# Side-chain substitutions in a minibinder against a TOBE domain-containing protein

The target, a TOBE domain-containing protein from Paenibacillaceae, has the sequence: MGSYNVLSRMDALKLFGKVDGAAQSFAIRPESVVLLKESAESLGTDRRIAAGMIRSVSILGNVIRYGVEAAGVRLTIDALNDGRTLPLAERSLVLLALDESQLLQLEKEGA

The starting binder, 63 residues long, has the sequence: NPRPLTTSEMYRAIAKVKITAGLMGVPITLRDVRDIQKLAKGVSLEEFKERTKRWLEEKRRQQ

Backbone model:
Amino acid sequence: MGSYNVLSRMDALKLFGKVDGAAQSFAIRPESVVLLKESAESLGTDRRIAAGMIRSVSILGNVIRYGVEAAGVRLTIDALNDGRTLPLAERSLVLLALDESQLLQLEKEGA
Amino acid sequence: NPRPLTTSEMYRAIAKVKITAGLMGVPITLRDVRDIQKLAKGVSLEEFKERTKRWLEEKRRQQ
């Protein structure tokens, strides 16, 4: 299991619009956030759409890792590097498809 | 002769529509993105931008 995006409750609310429960922090995997680069027809229609901007691009072999800023929140997003399309460029405006079911609630651990 | 827009250009333009819609209080769903994508078939980026502008105004009126 690779890295996670760890979000405060405020950041999760900015991205998802609402969150269930009382958790004060959340996690979402980089591969669970979808950058719309190709047809969206395979995605479910209930995903929330957010606009963002590409801030960094790293080619990690079969994965392209994007740093993206959306709604004031910085996210790491991993996309498959299938060699068919060019990576998105830095400073590109993009659409994210977000699925609240992929948002993991984190309980506060004792410091 | 204007060329058809690329997929990357299309999504960038739709991202601008999403930003504009947010300022107007108009929600954009994935279904809306699919509907907007249909406006891109066979057209230049300039024509697509005009079509999406009209789409957004119509969406706003339906609220």

The site combines a strand surface, which carries target I49, A51, L93 and L95, with a loop region that includes target L36 to T45. Binder helix 1 lies across the strands and reaches the loop through Y11. In binder helix 2, L30 and V33 pack against target I49, while R34 hydrogen-bonds to the loop backbone.

All structures and binding outcomes described here are computed rather than measured. Each design makes substitutions in the template, meaning the best binder so far, and is compared with it.

## Design 1: I28L

Swapped into the template, I28L impairs predicted binding. Binder I28 lies in the loop between the helices and only grazes target I49, and the leucine variant cannot be placed reliably. Moving the side-chain branch may disturb the loop's shape, although so faint a contact explains little. The starting binder remains the template.

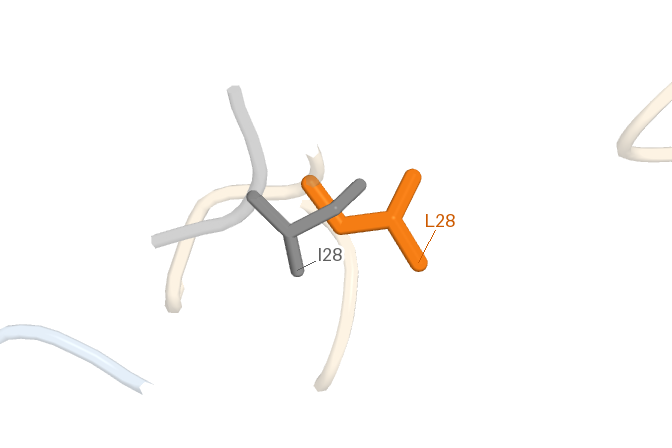
Binder substitution I28L, with the old side chain gray and the new one orange; target residues, blue in these close-ups, are too distant to appear. Each close-up shows one of several predicted models, with close polar atoms joined by dashes; the text counts only contacts that most of the models share.

## Design 2: T7I

The computed outcome of T7I is positive for binding. Position 7, in helix 1, brushes target K37 and E38 both before and after the substitution, so the contacts do not account for the gain. Isoleucine may suit the nonpolar stems of those side chains, and it generally favors a helix more than threonine does. This design becomes the template.

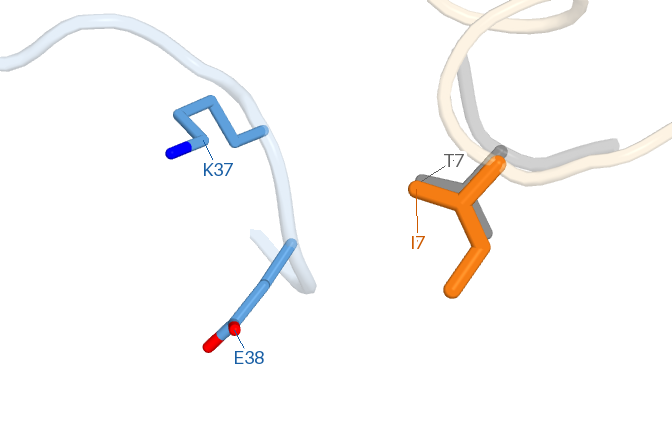
Binder substitution T7I beside target K37 and E38.

## Design 3: I14V and R34Q

With I14V and R34Q introduced, predicted affinity falls sharply. In the template, I14 packs against target L95, and R34 hydrogen-bonds to the backbone of target A40 and L43. Both replacements are shorter, and the variant has no dependable binding mode. Thinner packing, reduced reach or both could be responsible. Neither substitution is kept.

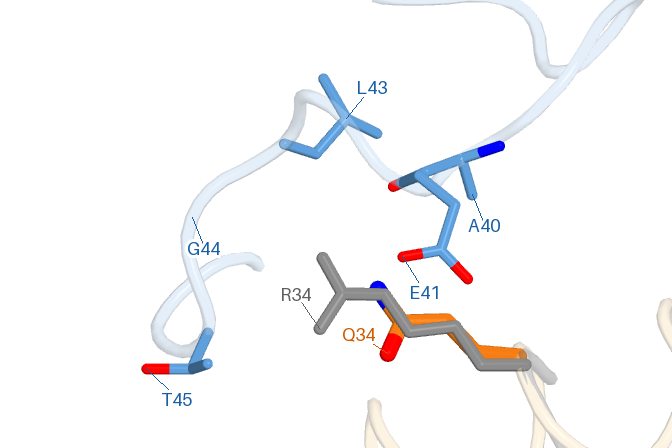
R34Q near target A40, E41, L43, G44 and T45, with the variant laid onto the template's pose.

## Design 4: I7V and I14V

Together, I7V and I14V severely impair predicted binding. Each removes one carbon, from the light contact with target K37 and E38 and from the packing against target L95 respectively, and no convincing complex emerges. I14V is common to this loss and the last, which casts suspicion on it without isolating it. The template stands.

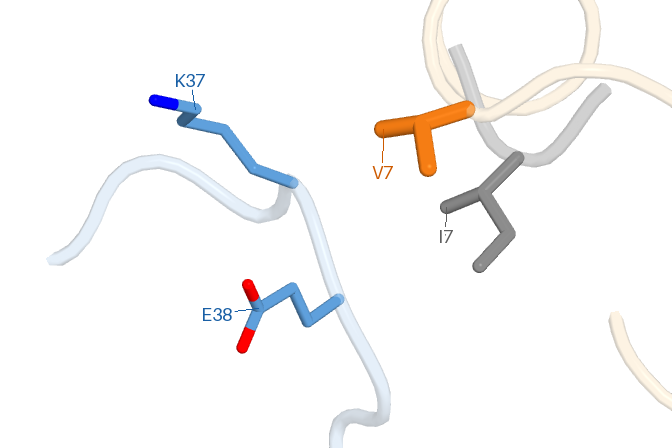
I7V beside target K37 and E38, superimposed on the template's pose.

## Design 5: I7Y and R12L

For I7Y with R12L, the computed outcome is strongly negative. Both helix 1 positions are peripheral: I7 skims target K37 and E38, and R12 skims target S92 and L93. The variant's placement is uncertain, and these weak contacts leave open whether the bulky ring or the lost charge matters more. The pair is discarded.

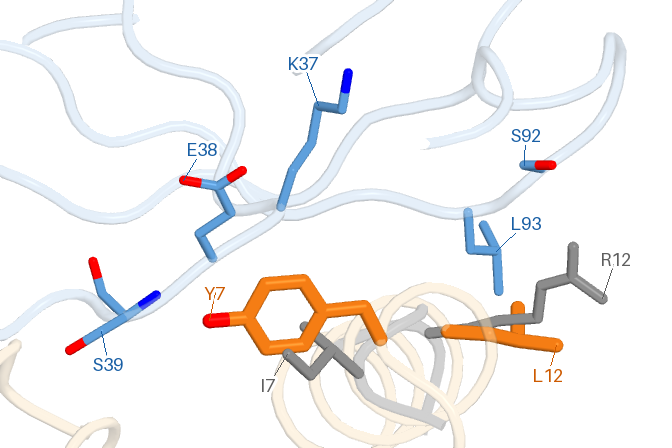
I7Y and R12L with target K37, E38, S39, S92 and L93, overlaid on the template's pose.

## Design 6: Y11W and A15S

With Y11W and A15S in place, predicted affinity falls. Template Y11 packs on target L36, K37 and E38 and hydrogen-bonds to the E38 backbone, while A15 rests on target L93, V94 and L95. The variant is not docked with any certainty. Tryptophan may crowd the loop, or serine may bring an unsatisfied hydroxyl onto a nonpolar surface. The template is unchanged.

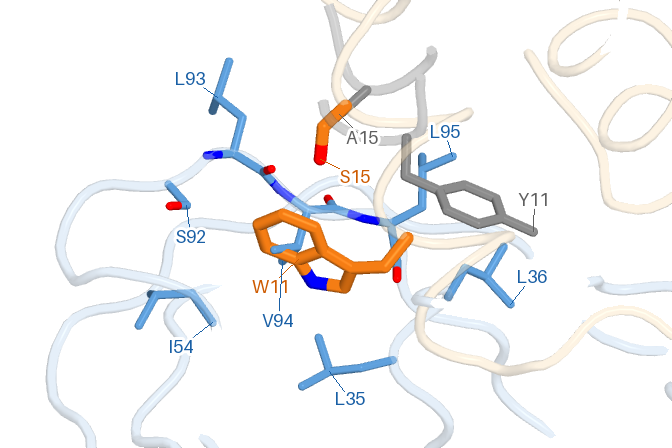
Y11W and A15S near target L36, L93, V94 and L95, shown in the template's pose.

## Design 7: D35E

Swapped into the template, D35E does not appreciably alter predicted binding. Neither acid makes a steady target contact from this helix 2 position. Elsewhere, the model gains hydrogen bonds from binder L30 to the target R47 backbone and from binder R31 to target T45, but they bring no clear advantage. D35 is retained.

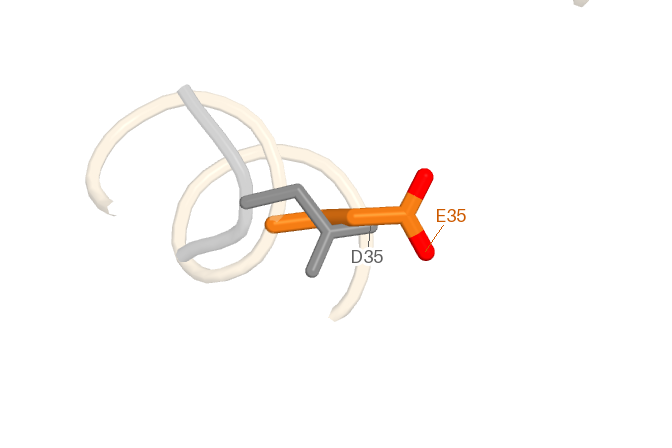
Binder substitution D35E, with no target residue near enough to draw.

## Design 8: R12K and T29Q

The computed effect of R12K with T29Q is strongly negative. Template R12 lies at the margin of target S92 and L93, and T29 just reaches target I49, so the contacts say little about why the variant lacks a reliable pose. Lysine preserves the charge. T29 immediately precedes helix 2, where threonine often caps a helix, so a structural cost is conceivable. Neither substitution is adopted.

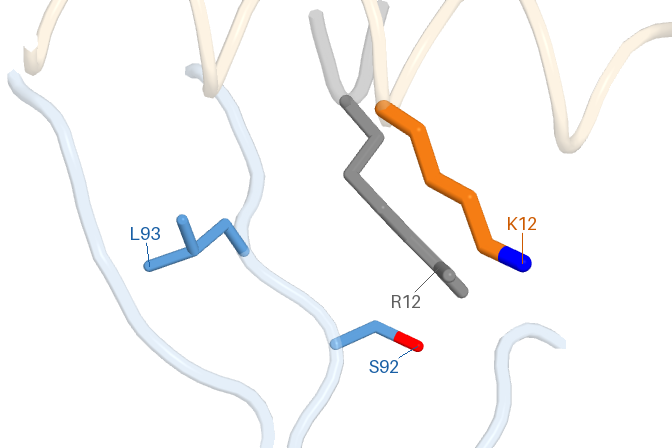
R12K near target S92 and L93, laid onto the template's pose.

## Design 9: S8M and Y11H

With S8M and Y11H introduced, expected affinity drops steeply. Binder S8 has only a glancing contact with target L88, whereas Y11 packs along target L36 to E38. No trustworthy complex is obtained. Histidine is smaller and more polar than tyrosine and may cover the loop poorly, though the longer methionine could also interfere. The template stays.

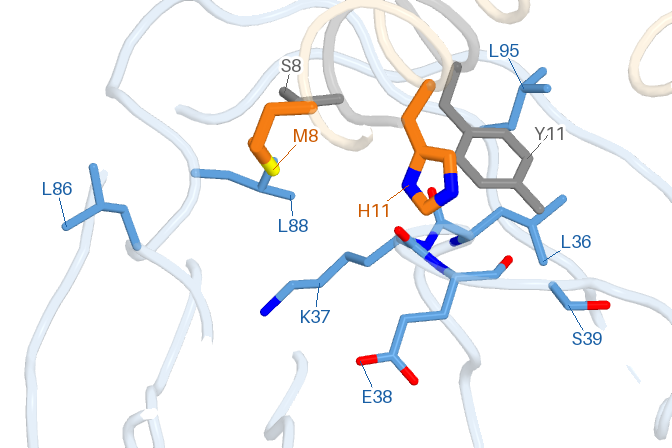
Y11H and S8M with target L36, K37, E38, L88 and L95, superimposed on the template's pose.

## Design 10: Y11H and A15I

Combining Y11H with A15I greatly impairs predicted binding. The variant again has no settled pose. Besides losing the tyrosine against target L36 to E38, it puts a branched side chain where alanine lies close against target L93, V94 and L95. Crowding there is plausible, but the recurrence of Y11H makes that just as likely a cause. Both are set aside.

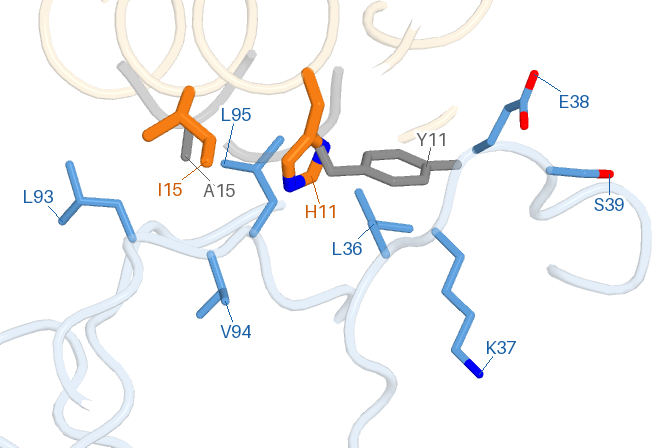
A15I and Y11H with target L36 to S39 and L93 to L95.

## Design 11: Y11L and K16E

For Y11L with K16E, the computed outcome is strongly positive. L11 keeps the packing on target L36 and K37, gives up target E38 and its hydrogen bond, and reaches target L95. E16 packs on target L93 as lysine did, with the charge reversed.

The wider interface also shifts. Binder I19 trades target L93 for G52, binder M24 meets target A71, and binder I28 forms a backbone hydrogen bond with target I49, while binder K18 leaves target I49 and L95. The gain may reflect this reseating, but it cannot be assigned to either substitution. Both enter the template.

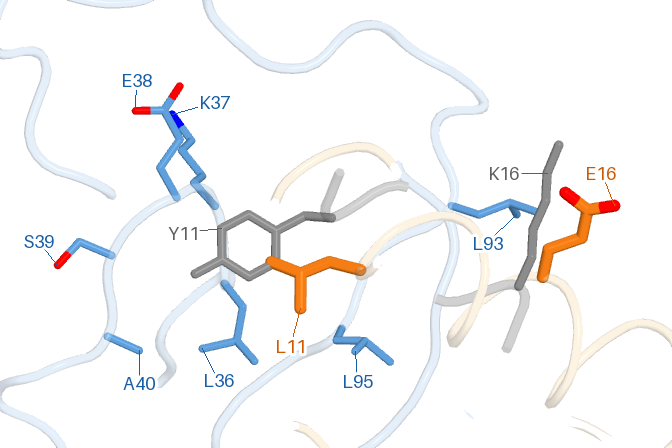
Y11L and K16E with target L36 to A40, L93 and L95.

## Design 12: L11Y and R34Q

With L11Y and R34Q introduced, predicted affinity falls sharply. Template L11 packs on target L36, K37 and L95, and R34 hydrogen-bonds to the target A40 backbone. The variant cannot be positioned with confidence. R34Q has now accompanied another large loss, but the return to tyrosine confounds the comparison. The template keeps L11 and R34.

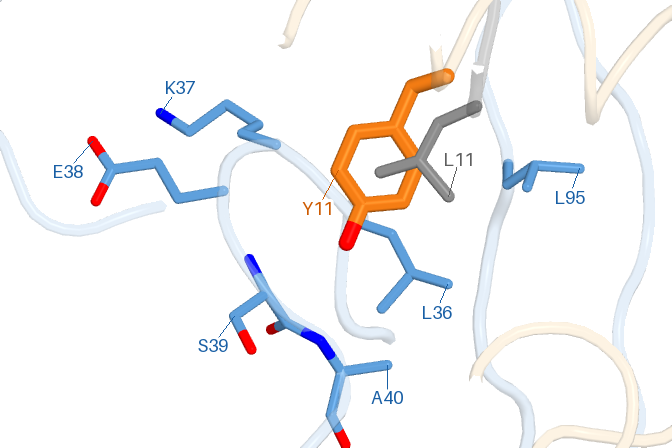
L11Y among target L36 to A40 and L95.

## Design 13: K18Y and V33L

Swapped into the template, K18Y and V33L severely impair predicted binding. The contacts barely register this: Y18 still packs on target A51, L33 still packs on target I49 and L95, and binder S8 even gains a hydrogen bond to the target K37 backbone. Both substitutions add bulk over the strands and may worsen the fit, though the cause is unresolved. Neither is carried forward.

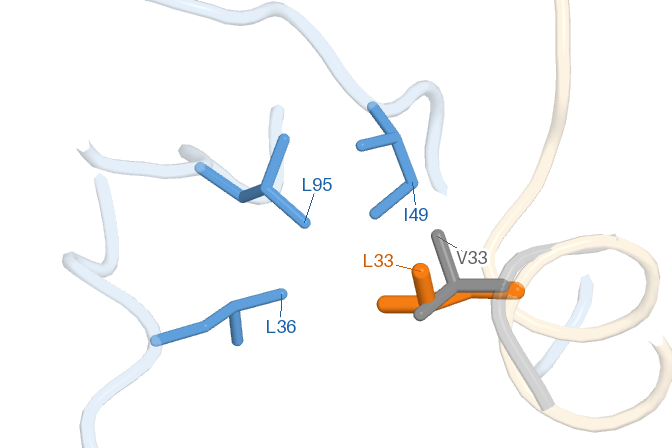
V33L beside target L36, I49 and L95.

## Design 14: L11Y and P27L

The computed outcome of L11Y with P27L is positive for binding. Y11 takes over the leucine's contacts with target L36, K37 and L95. In the binder's loop, P27 only grazed target R48, whereas L27 packs on target G17, whose lack of a side chain allows a close approach. Binder S8 gains a hydrogen bond to the target K37 backbone, and binder L30 reaches target A40.

The new loop contact is a plausible contributor, although P27L is not isolated. Tyrosine at position 11 is evidently compatible with E16, which points toward R34Q in design 12. This design becomes the template.

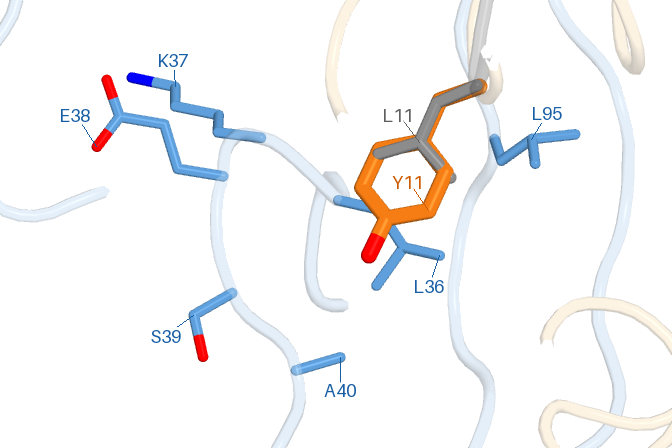
The L11Y substitution with target L36, K37, E38, S39, A40 and L95.

## Design 15: I19R and R31T

With I19R and R31T in place, expected affinity drops steeply. Template I19 packs on target A51 and G52. R31 packs on and hydrogen-bonds to target T45 and forms a salt bridge with target D46. The variant, whose pose is unresolved, puts a charge on a nonpolar patch and removes the one paired with D46; either could be costly. The template is retained.

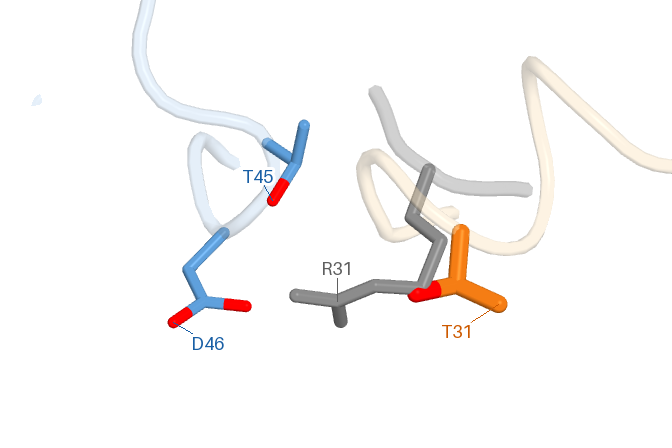
R31T near target T45 and D46, overlaid on the template's pose.

## Design 16: A15R and R31T

Together, A15R and R31T greatly impair predicted binding, and no credible complex forms. Threonine again cannot supply the salt bridge to target D46, while arginine replaces a methyl group lying against target L93, V94 and L95. Serine, isoleucine and arginine at position 15 all accompany losses, consistent with a tight nonpolar space, though each has a partner substitution. Both are discarded.

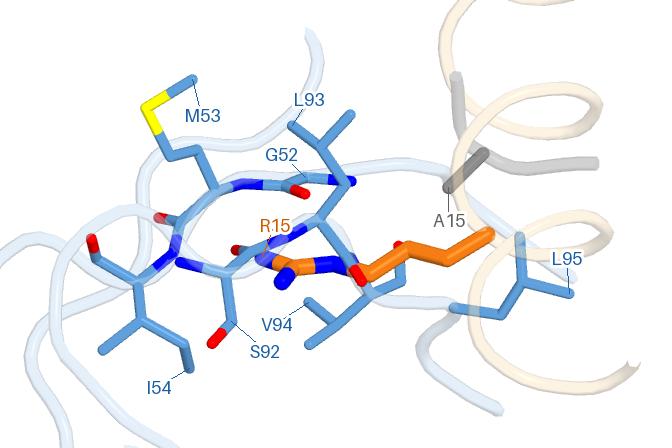
A15R near target G52, M53, I54 and S92 to L95, shown in the template's pose.

## Design 17: L30S

For L30S alone, the computed outcome is strongly negative. At the start of helix 2, L30 packs among target A40, L43, T45 and I49, and its backbone hydrogen-bonds to those of target T45 and R47. The serine variant has no reliable pose. A small polar side chain probably leaves this pocket unfilled, and may loosen the backbone pairing too. L30 stays.

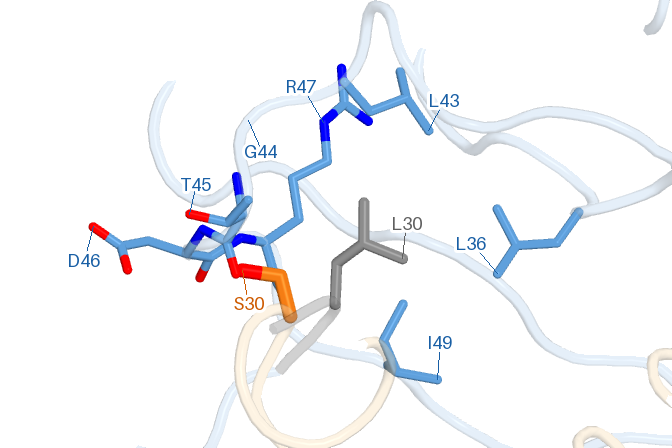
L30S among target L36, L43 to R47 and I49, laid onto the template's pose.

## Design 18: K18M and R34L

With K18M and R34L introduced, predicted affinity holds roughly steady. M18 packs on target A51 as lysine did, suggesting that an unbranched chain suffices there. L34 exchanges the hydrogen bond to target A40 for packing on target E41, and binder L30 loses target L43. Arginine is therefore dispensable at position 34 in this combination, so the losses with glutamine are unlikely to reflect the hydrogen bond alone. The template is unchanged.

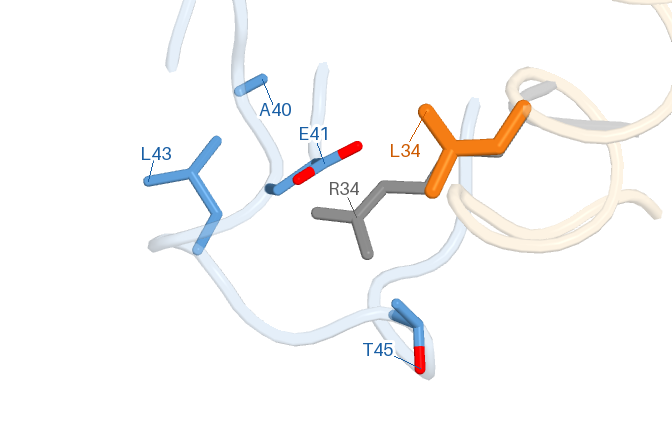
R34L beside target A40, E41, L43 and T45.

## Design 19: L30F

Swapped into the template, L30F severely impairs predicted binding. Phenylalanine keeps the hydrophobic character that leucine presents to target A40, L43, T45 and I49, yet the variant is not placed convincingly. Taken with L30S, this suggests a pocket that selects for size and shape, which a rigid ring overfills. The template keeps its leucine.

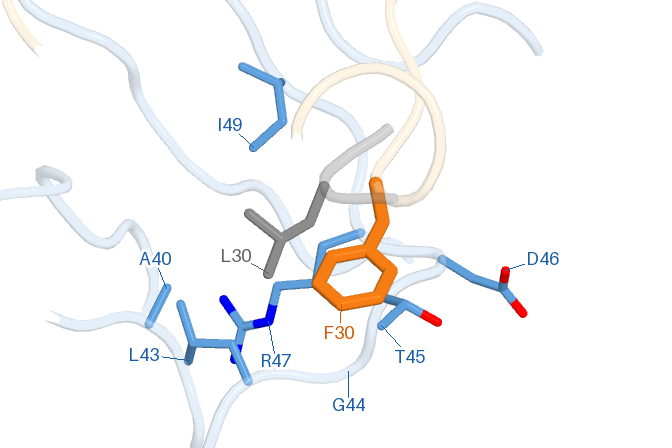
L30F among target A40, L43 to R47 and I49, superimposed on the template's pose.

## The resulting binder and the requirements of the site

Design 14 is the best overall. It differs from the starting binder by T7I, K16E and P27L, and is predicted to bind far better, with a confidently modelled interface.

Its sequence is: NPRPLTISEMYRAIAEVKITAGLMGVLITLRDVRDIQKLAKGVSLEEFKERTKRWLEEKRRQQ

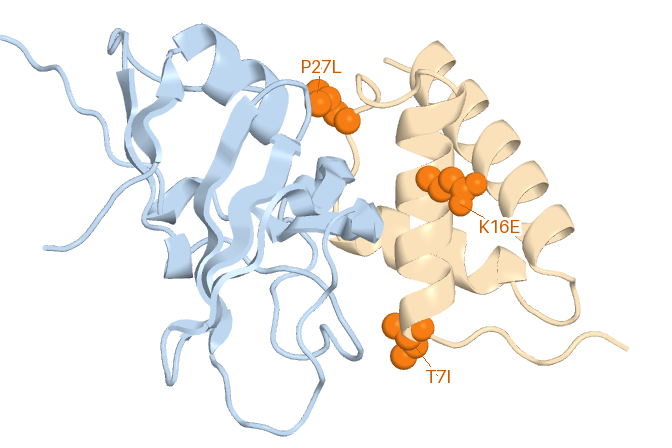
The whole final complex, with the target pale blue, the binder pale orange and the side chains that differ from the start as orange spheres.

The predictions favor closely fitted nonpolar side chains over the target's strands: binder I14 on L95, A15 on L93 to L95, I19 on A51 and G52, and V33 on I49 and L95. Against the target's loop, they favor leucine at binder position 30, tyrosine or leucine at 11, and arginine at 31 to pair with target D46. Binder I28 and L30 also provide backbone hydrogen bonds. At the margins, isoleucine is favored at position 7, while E16 and L27 each belong to an improved pair. Methionine at 18 with leucine at 34 is tolerated, as is glutamate at 35.

The clearest substitutions to avoid are serine or phenylalanine at binder position 30 and, less severely, leucine at 28, since each lowers predicted binding on its own. Evidence from pairs also argues against histidine at 11, valine at 14, larger or polar residues at 15, threonine at 31, glutamine at 34, and added bulk at 18 and 33 together.